Mutational analysis of a nanobody designed against an antibiotic biosynthesis monooxygenase

The target is an antibiotic biosynthesis monooxygenase from Streptosporangiales, possibly a single domain of the full protein. The site combines a helical surface bearing hydrophobic residues and arginines with neighboring strand and loop residues.

Target sequence: MVVITRFTVSLGGEDAFVARAEAAVEAMARRPGFRGSRIGRAADDPQLWTVVTEWEGPGAYRRALSNFDVRVAAVPLLSEARNEPSAFEVVARRDAADEQAGAGGGAPGSGGSAV

Starting nanobody (VHH) sequence: EVQLVESGGGLVQPGGSLRLSCAASGFTLARYEMSWVRQAPGKGLEWIGRIWLNVFLDYNPSLKSLVTISRDNSKNTLYLQMNSLRAEDTATYYCARTDYFYDDDGNPISALAYWGQGTTVTVSS

Predicted structure:
Amino acid sequence: MVVITRFTVSLGGEDAFVARAEAAVEAMARRPGFRGSRIGRAADDPQLWTVVTEWEGPGAYRRALSNFDVRVAAVPLLSEARNEPSAFEVVARRDAADEQAGAGGGAPGSGGSAV
Amino acid sequence: EVQLVESGGGLVQPGGSLRLSCAASGFTLARYEMSWVRQAPGKGLEWIGRIWLNVFLDYNPSLKSLVTISRDNSKNTLYLQMNSLRAEDTATYYCARTDYFYDDDGNPISALAYWGQGTTVTVSS
Repeated sequence: MVVITRFTVSLGGEDAFVARAEAAVEAMARRPGFRGSRIGRAADDPQLWTVVTEWEGPGAYRRALSNFDVRVAAVPLLSEARNEPSAFEVVARRDAADEQAGAGGGAPGSGGSAV
Repeated sequence: EVQLVESGGGLVQPGGSLRLSCAASGFTLARYEMSWVRQAPGKGLEWIGRIWLNVFLDYNPSLKSLVTISRDNSKNTLYLQMNSLRAEDTATYYCARTDYFYDDDGNPISALAYWGQGTTVTVSS
């Protein structure tokens, strides 16, 4: 499961948003079934931000959202997201390892692991 | 004070459509799991579905083709759209908020803790 939450962040509020988003992700990352996250900003819209999380399945995410620490640290932020569907079942997946296998094999991981 | 006020009920012909509203006050609707529940005359409570964080939108399988739950965060209002209504859909319709509390072991326990007074839908010729 991939959860993509999109936020409108006021100009000048970016540092505060990042701090809130990092605290939310930290609480969620401690929960069983968490697989990873990204916090991003739209390349062409300085006010459009996203928090992306990956989970083993919808059950793992639902259980995380009911955890006390996640309800305190993450749910208030997640409730401020743009009002659109945010949870997606993964129906197809391709990892860069399939396409980067040659490149990763030729360039040991210090640079590649940074991303 | 937490309040939920359902509206939009009334008389509708079989095959008709109706949209119910649930106006919330005293809390931010988007922060909570919200459910629609109905009770037909002389029957028990029947869960219709729930919505949480635009993430979990679950329906009672027997009603899934007839209903759509949505939310307008700017109006702090929950909606139930009902289509192809039948006489057996005659009921009082409630919205309810899920609250969490934690047992002695720290496990979350949930309940539909706050209910509106309901709005009555009558499906009749």

All structures and effects on binding are computational predictions rather than measurements. Residues are numbered sequentially along each chain, without an antibody numbering scheme.

In the starting design, CDR2 residues W52 to F56 lie against target Y61, R62, L65, L78, S79 and the loop from N83 to A87. Binder E33 and D58 form salt bridges with target R62, while CDR3 residues Y100 and Y102 meet target S66, F68 and R71. Each mutant is built on and compared with the current lead, initially the starting design.

P108G, in CDR3, is predicted to be deleterious. The proline only grazes target S66, and glycine keeps no stable contact. Elsewhere, hydrogen bonds from binder N54 to target S86 and from binder R71 to target N83 disappear, so the flexibility of glycine may unsettle the wider interface.

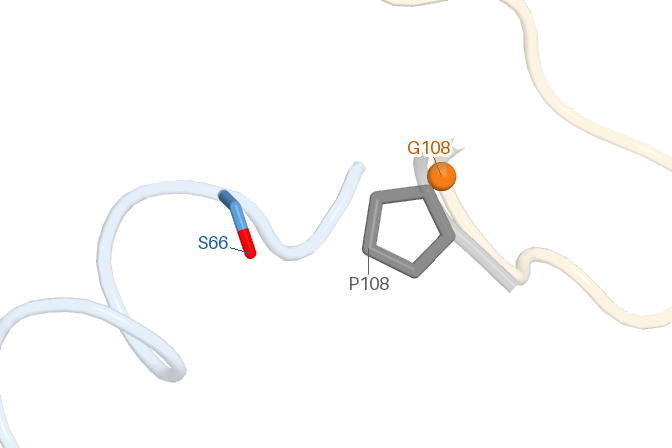
P108G beside target S66, with the old side chain in gray, the new residue in orange and the target in blue. In every panel, a dashed line is a polar contact in that particular model; the text goes by what most predictions agree on, which may be fewer bonds.

Y102E is also predicted to be deleterious. The tyrosine hydrogen-bonds to the backbone of target S66 and rests against F68, whereas the mutant cannot be placed reliably on the target. A shorter, charged side chain is probably a poor substitute for a ring beside phenylalanine.

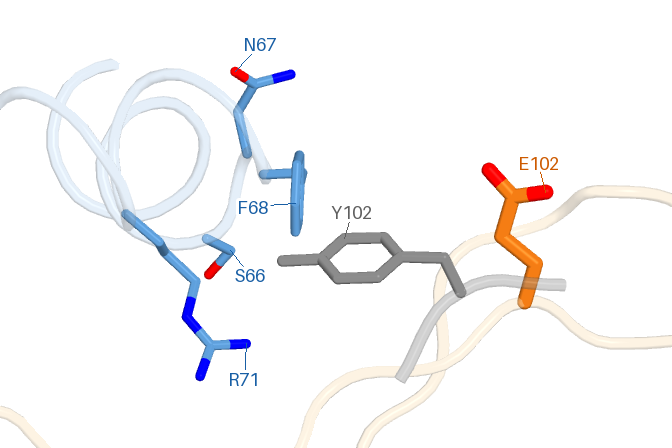
Y102E with target S66, N67, F68 and R71.

In CDR1, R31L is predicted to be deleterious. Arginine lies against target P76 and S79, but leucine retains only P76, and the hydrogen bonds to target S86 and N83 are again lost. The reach or polarity of arginine may help seat the nanobody.

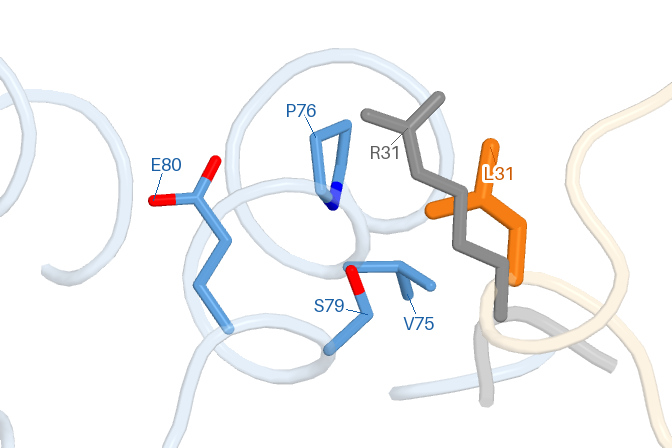
R31L with target V75, P76, S79 and E80.

The prediction for the adjacent mutation A30L is deleterious. Alanine makes marginal contact with target S79, and the leucine mutant has no dependable bound model. Limited room for a larger side chain is possible, but the contacts do not establish it.

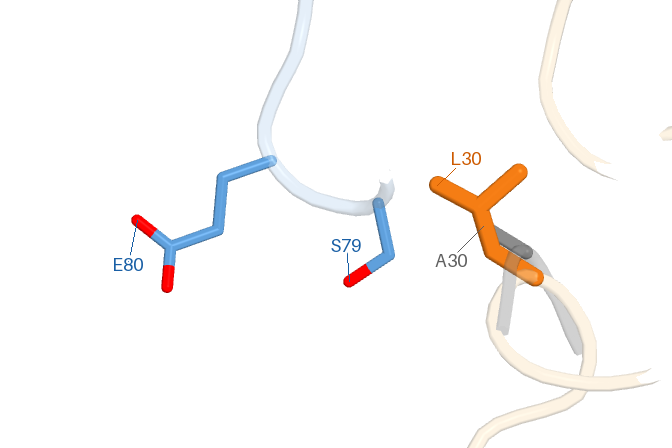
A30L near target S79 and E80.

R31Y+N54G is predicted to be deleterious. In the current lead, binder R31 meets target P76 and S79, while binder N54 contacts target N83 and E84 and pairs its backbone with that of S86. The mutant's placement is uncertain, and the effects of the two mutations cannot be separated.

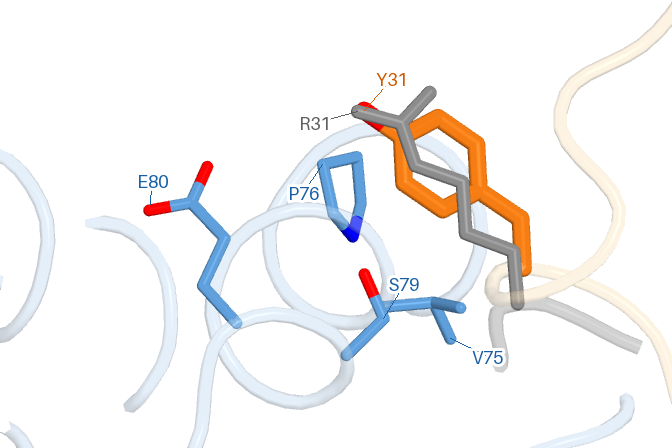
The R31Y mutation with target V75, P76, S79 and E80.

P108V is predicted to be neutral, and the starting design remains the current lead. Like proline, valine just brushes target S66. Binder Y102 gains contact with target N67, while binder R71 loses its hydrogen bond to target N83. The proline ring itself appears dispensable.

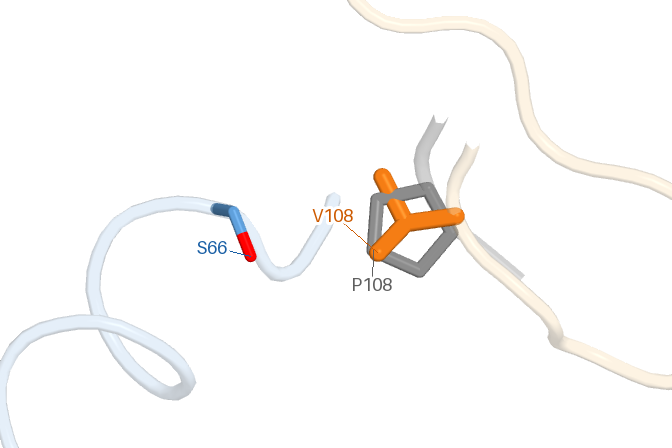
P108V beside target S66.

L53I, in CDR2, is predicted to be beneficial and becomes the current lead. Leucine contacts target L65, L78 and S79, whereas isoleucine sits against V75 and L78, suggesting that branching nearer the backbone suits this hydrophobic patch. Binder R31 gains a backbone hydrogen bond to target R71, and binder W52 gains contact with target R62. Binder N54 acquires a hydrogen bond to target Y61 but gives up its packing on N83 and E84 and its backbone pairing with S86.

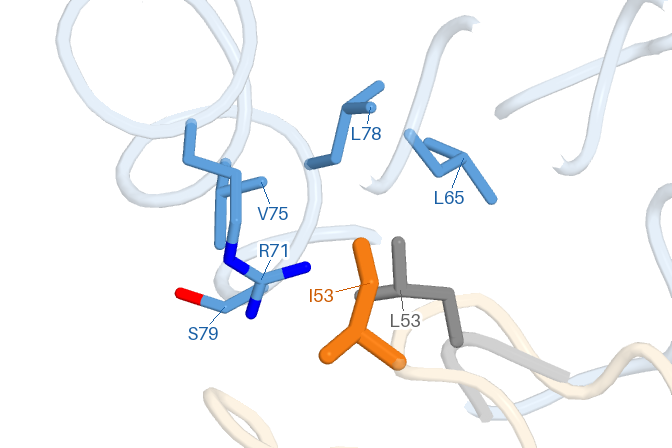
L53I among target L65, R71, V75, L78 and S79.

E33I+I53W is predicted to be strongly deleterious. Binder E33 has no persistent contact in the current lead, while I53 rests on target V75 and L78. The mutant yields no reliable complex. Tryptophan may be too bulky for the patch, although a contribution from E33I cannot be excluded.

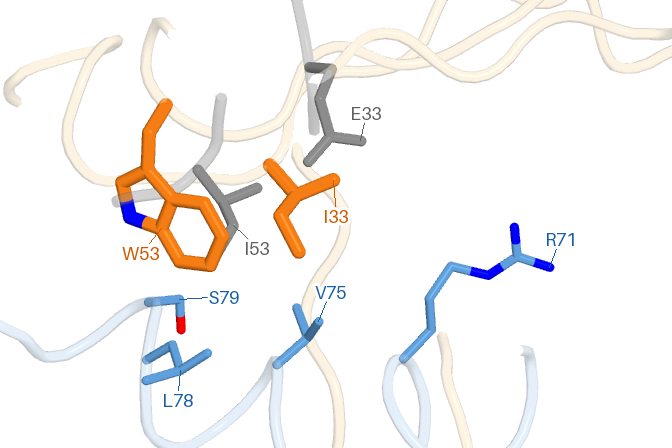
E33I+I53W with target R71, V75, L78 and S79.

For Y102A, the predicted effect is strongly deleterious. Alanine lacks the ring and hydroxyl of the tyrosine, which contacts target F68 and hydrogen-bonds to the S66 backbone, and the binding mode becomes uncertain. Because this mutation adds neither charge nor bulk, it suggests that the tyrosine itself anchors CDR3.

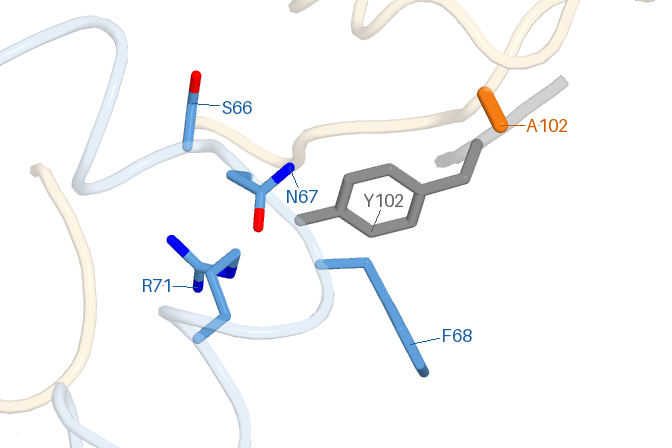
Y102A with target S66, N67, F68 and R71.

I53L+Y102S is likewise predicted to be strongly deleterious. It replaces both the isoleucine against target V75 and L78 and the tyrosine against target S66 and F68, leaving no well-defined complex. Earlier single mutants suggest that both changes contribute.

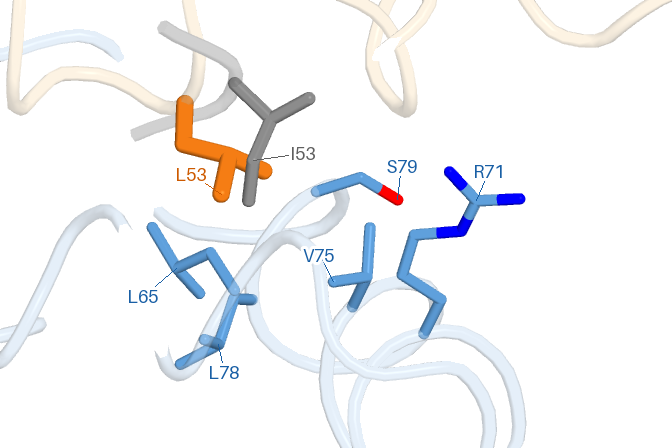
The I53L mutation with target L65, R71, V75, L78 and S79.

F56D is predicted to be deleterious. Phenylalanine spans target M1, Y61, R62 and A87, whereas aspartate touches only A87 and forms no salt bridge with R62. This surface appears to favor a broad nonpolar side chain over a small charged one.

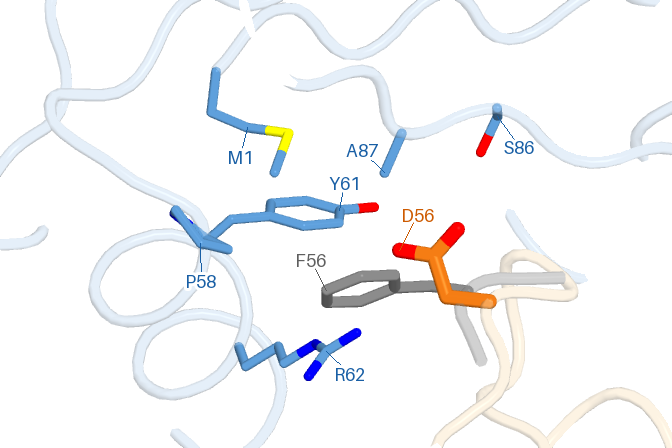
F56D with target M1, P58, Y61, R62, S86 and A87.

Together, D58T+P108A are predicted to be neutral and are not retained. Threonine loses the salt bridge to target R62, while alanine preserves the contact with target S66. Binder E33 now pairs with target R62, which may compensate. Binder W52 and I53 gain contacts with target Y61 and S79, respectively, as binder F56 loses those with target Y61 and R62.

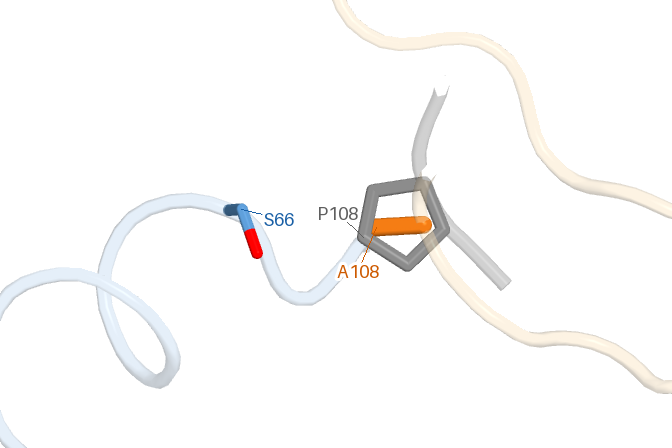
The P108A mutation beside target S66.

N54V is predicted to be beneficial and joins L53I in the current lead. Asparagine hydrogen-bonds to target Y61 and S86, whereas valine fits against T5, Y61, L78 and S86. Neighboring binder V55 gains a backbone hydrogen bond to target S86. Nonpolar packing probably suits this partly hydrophobic spot better than an amide, which must shed water to make its hydrogen bonds.

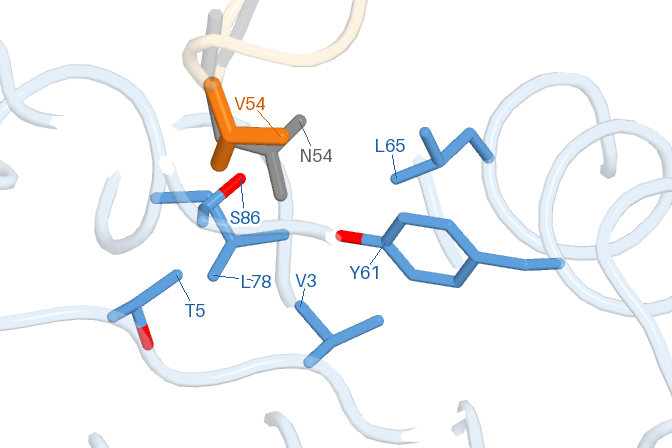
N54V among target V3, T5, Y61, L65, L78 and S86.

A strongly deleterious effect is predicted for Y102T+P108S. Threonine keeps none of the tyrosine's contacts with target S66 and F68, and serine only skims S66, where proline rested. CDR2 contacts also shift, with W52 leaving target L65 and binder V54 leaving target T5. Loss of the tyrosine is the likelier cause given Y102A, but P108S is not tested alone.

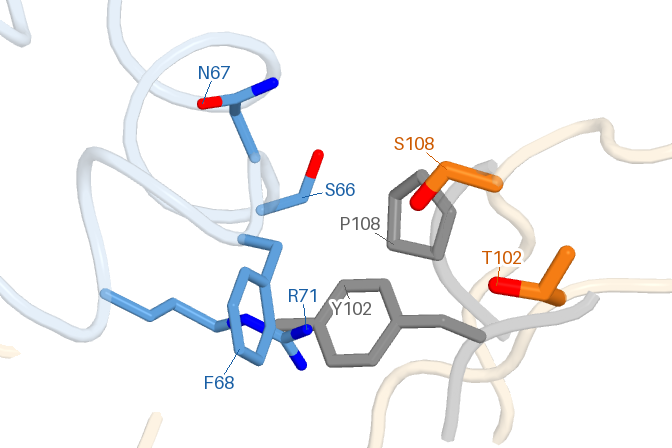
Y102T+P108S with target S66, N67, F68 and R71.

D105S is predicted to be neutral and is not carried forward. Neither aspartate nor serine makes a lasting target contact, consistent with this CDR3 position lying outside the interface.

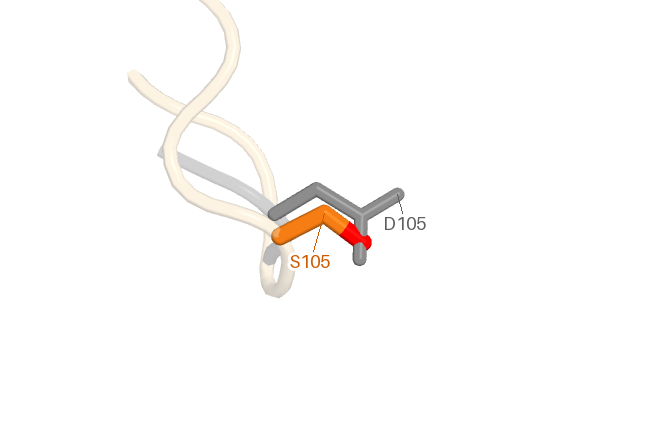
D105S, with no target residue close enough to be drawn.

R31Q+I53L is predicted to be strongly deleterious. Glutamine replaces the arginine's packing on target S79 with glancing contacts, and leucine meets target L65, L78 and S79 instead of V75 and L78. Binder V55 loses its hydrogen bonding to target S86, and binder E33 loses the salt bridge it makes with target R71 in the current lead. Either mutation may contribute to this wider disruption.

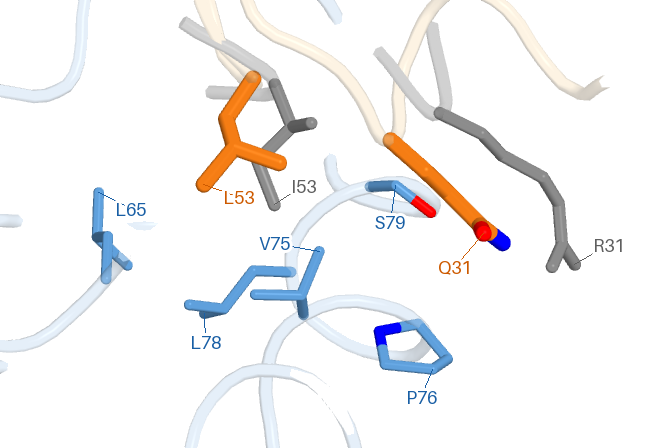
R31Q+I53L with target L65, V75, P76, L78 and S79.

The predicted effect of W52M is deleterious. Methionine contacts target R62 and L65, just as tryptophan does, although the salt bridge between binder E33 and target R71 is lost. The local contacts do not explain the result.

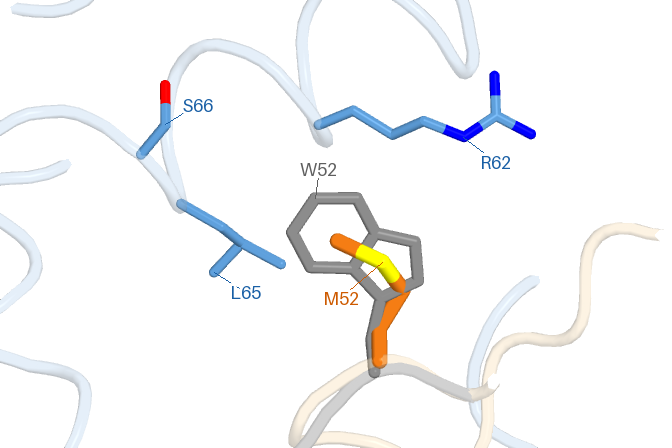
W52M with target R62, L65 and S66.

W52L+P108V is predicted to be beneficial, and both mutations enter the current lead. Leucine keeps the contacts with target R62 and L65, and valine keeps that with S66. Binder E33 switches its salt bridge from target R71 to R62, and binder R50 and I53 gain packing on target R62 and L65, respectively. Binder F56 leaves target R62, and binder V55 loses a hydrogen bond to target S86. P108V alone was neutral in an earlier background, which hints at a role for leucine, but W52L is not isolated.

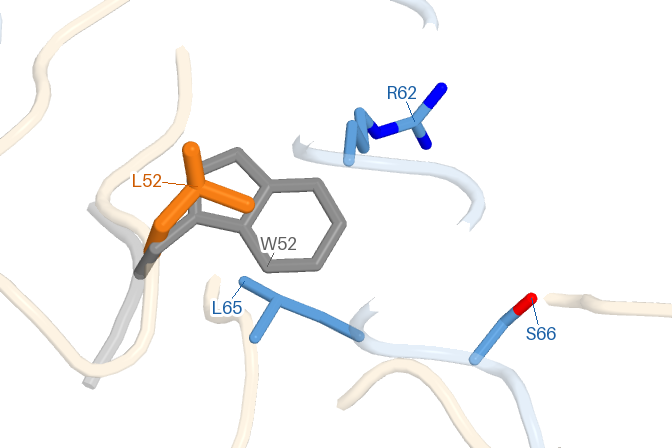
The W52L mutation with target R62, L65 and S66.

R50E is predicted to be deleterious. Arginine lies against the like-charged target R62, and glutamate forms a salt bridge with it. Binder D58 also pairs with target R62, while binder E33 moves back to target R71. The apparently better charge match does not account for the outcome, although crowding acidic side chains around one arginine may carry a cost.

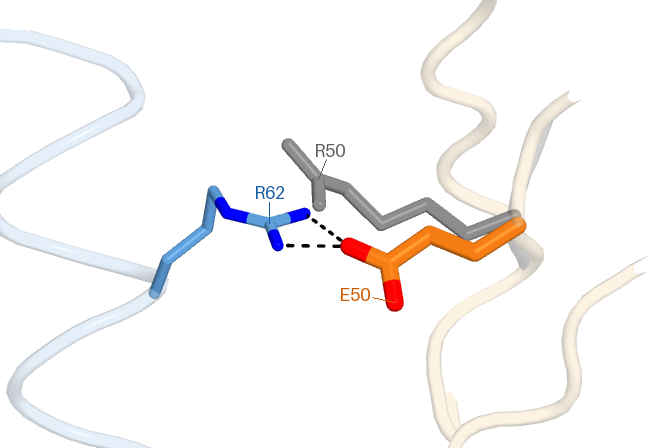
R50E beside target R62.

The best design overall carries W52L+L53I+N54V+P108V. It is predicted to bind far better than the starting design, and its interface is modelled with confidence.

Final sequence: EVQLVESGGGLVQPGGSLRLSCAASGFTLARYEMSWVRQAPGKGLEWIGRILIVVFLDYNPSLKSLVTISRDNSKNTLYLQMNSLRAEDTATYYCARTDYFYDDDGNVISALAYWGQGTTVTVSS

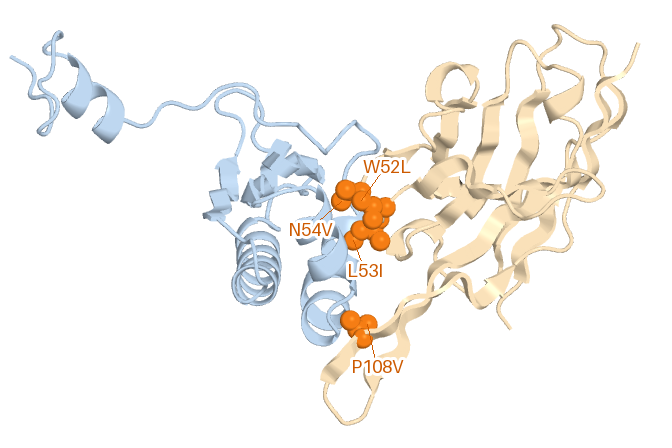
The final complex, with the target in pale blue, the binder in pale orange and the side chains that differ from the start as orange spheres.

Against this target, the predictions favor a hydrophobic CDR2 with compact aliphatic side chains. Binder L52 covers target R62 and L65, binder I53 fits target L65, V75 and L78, and binder V54 meets target T5, Y61 and S86. Beside them, binder V55 pairs its backbone with target S86, and binder F56 spreads an aromatic ring across target M1, P58, Y61 and A87. In CDR3, tyrosine is favored at position 102, against target S66 and F68, and every mutant that replaces it fares worse.

Around this core, the predictions favor keeping binder A30 small and retaining R31 and R50, with E33 available to pair with target R62. Binder position 105 tolerates serine, position 108 tolerates valine, and D58T+P108A is accepted as a pair. They disfavor glycine at binder position 108, methionine at 52, leucine and probably tryptophan at 53, and acidic replacements at 50, 56 or 102, even where a nearby target arginine offers a salt bridge.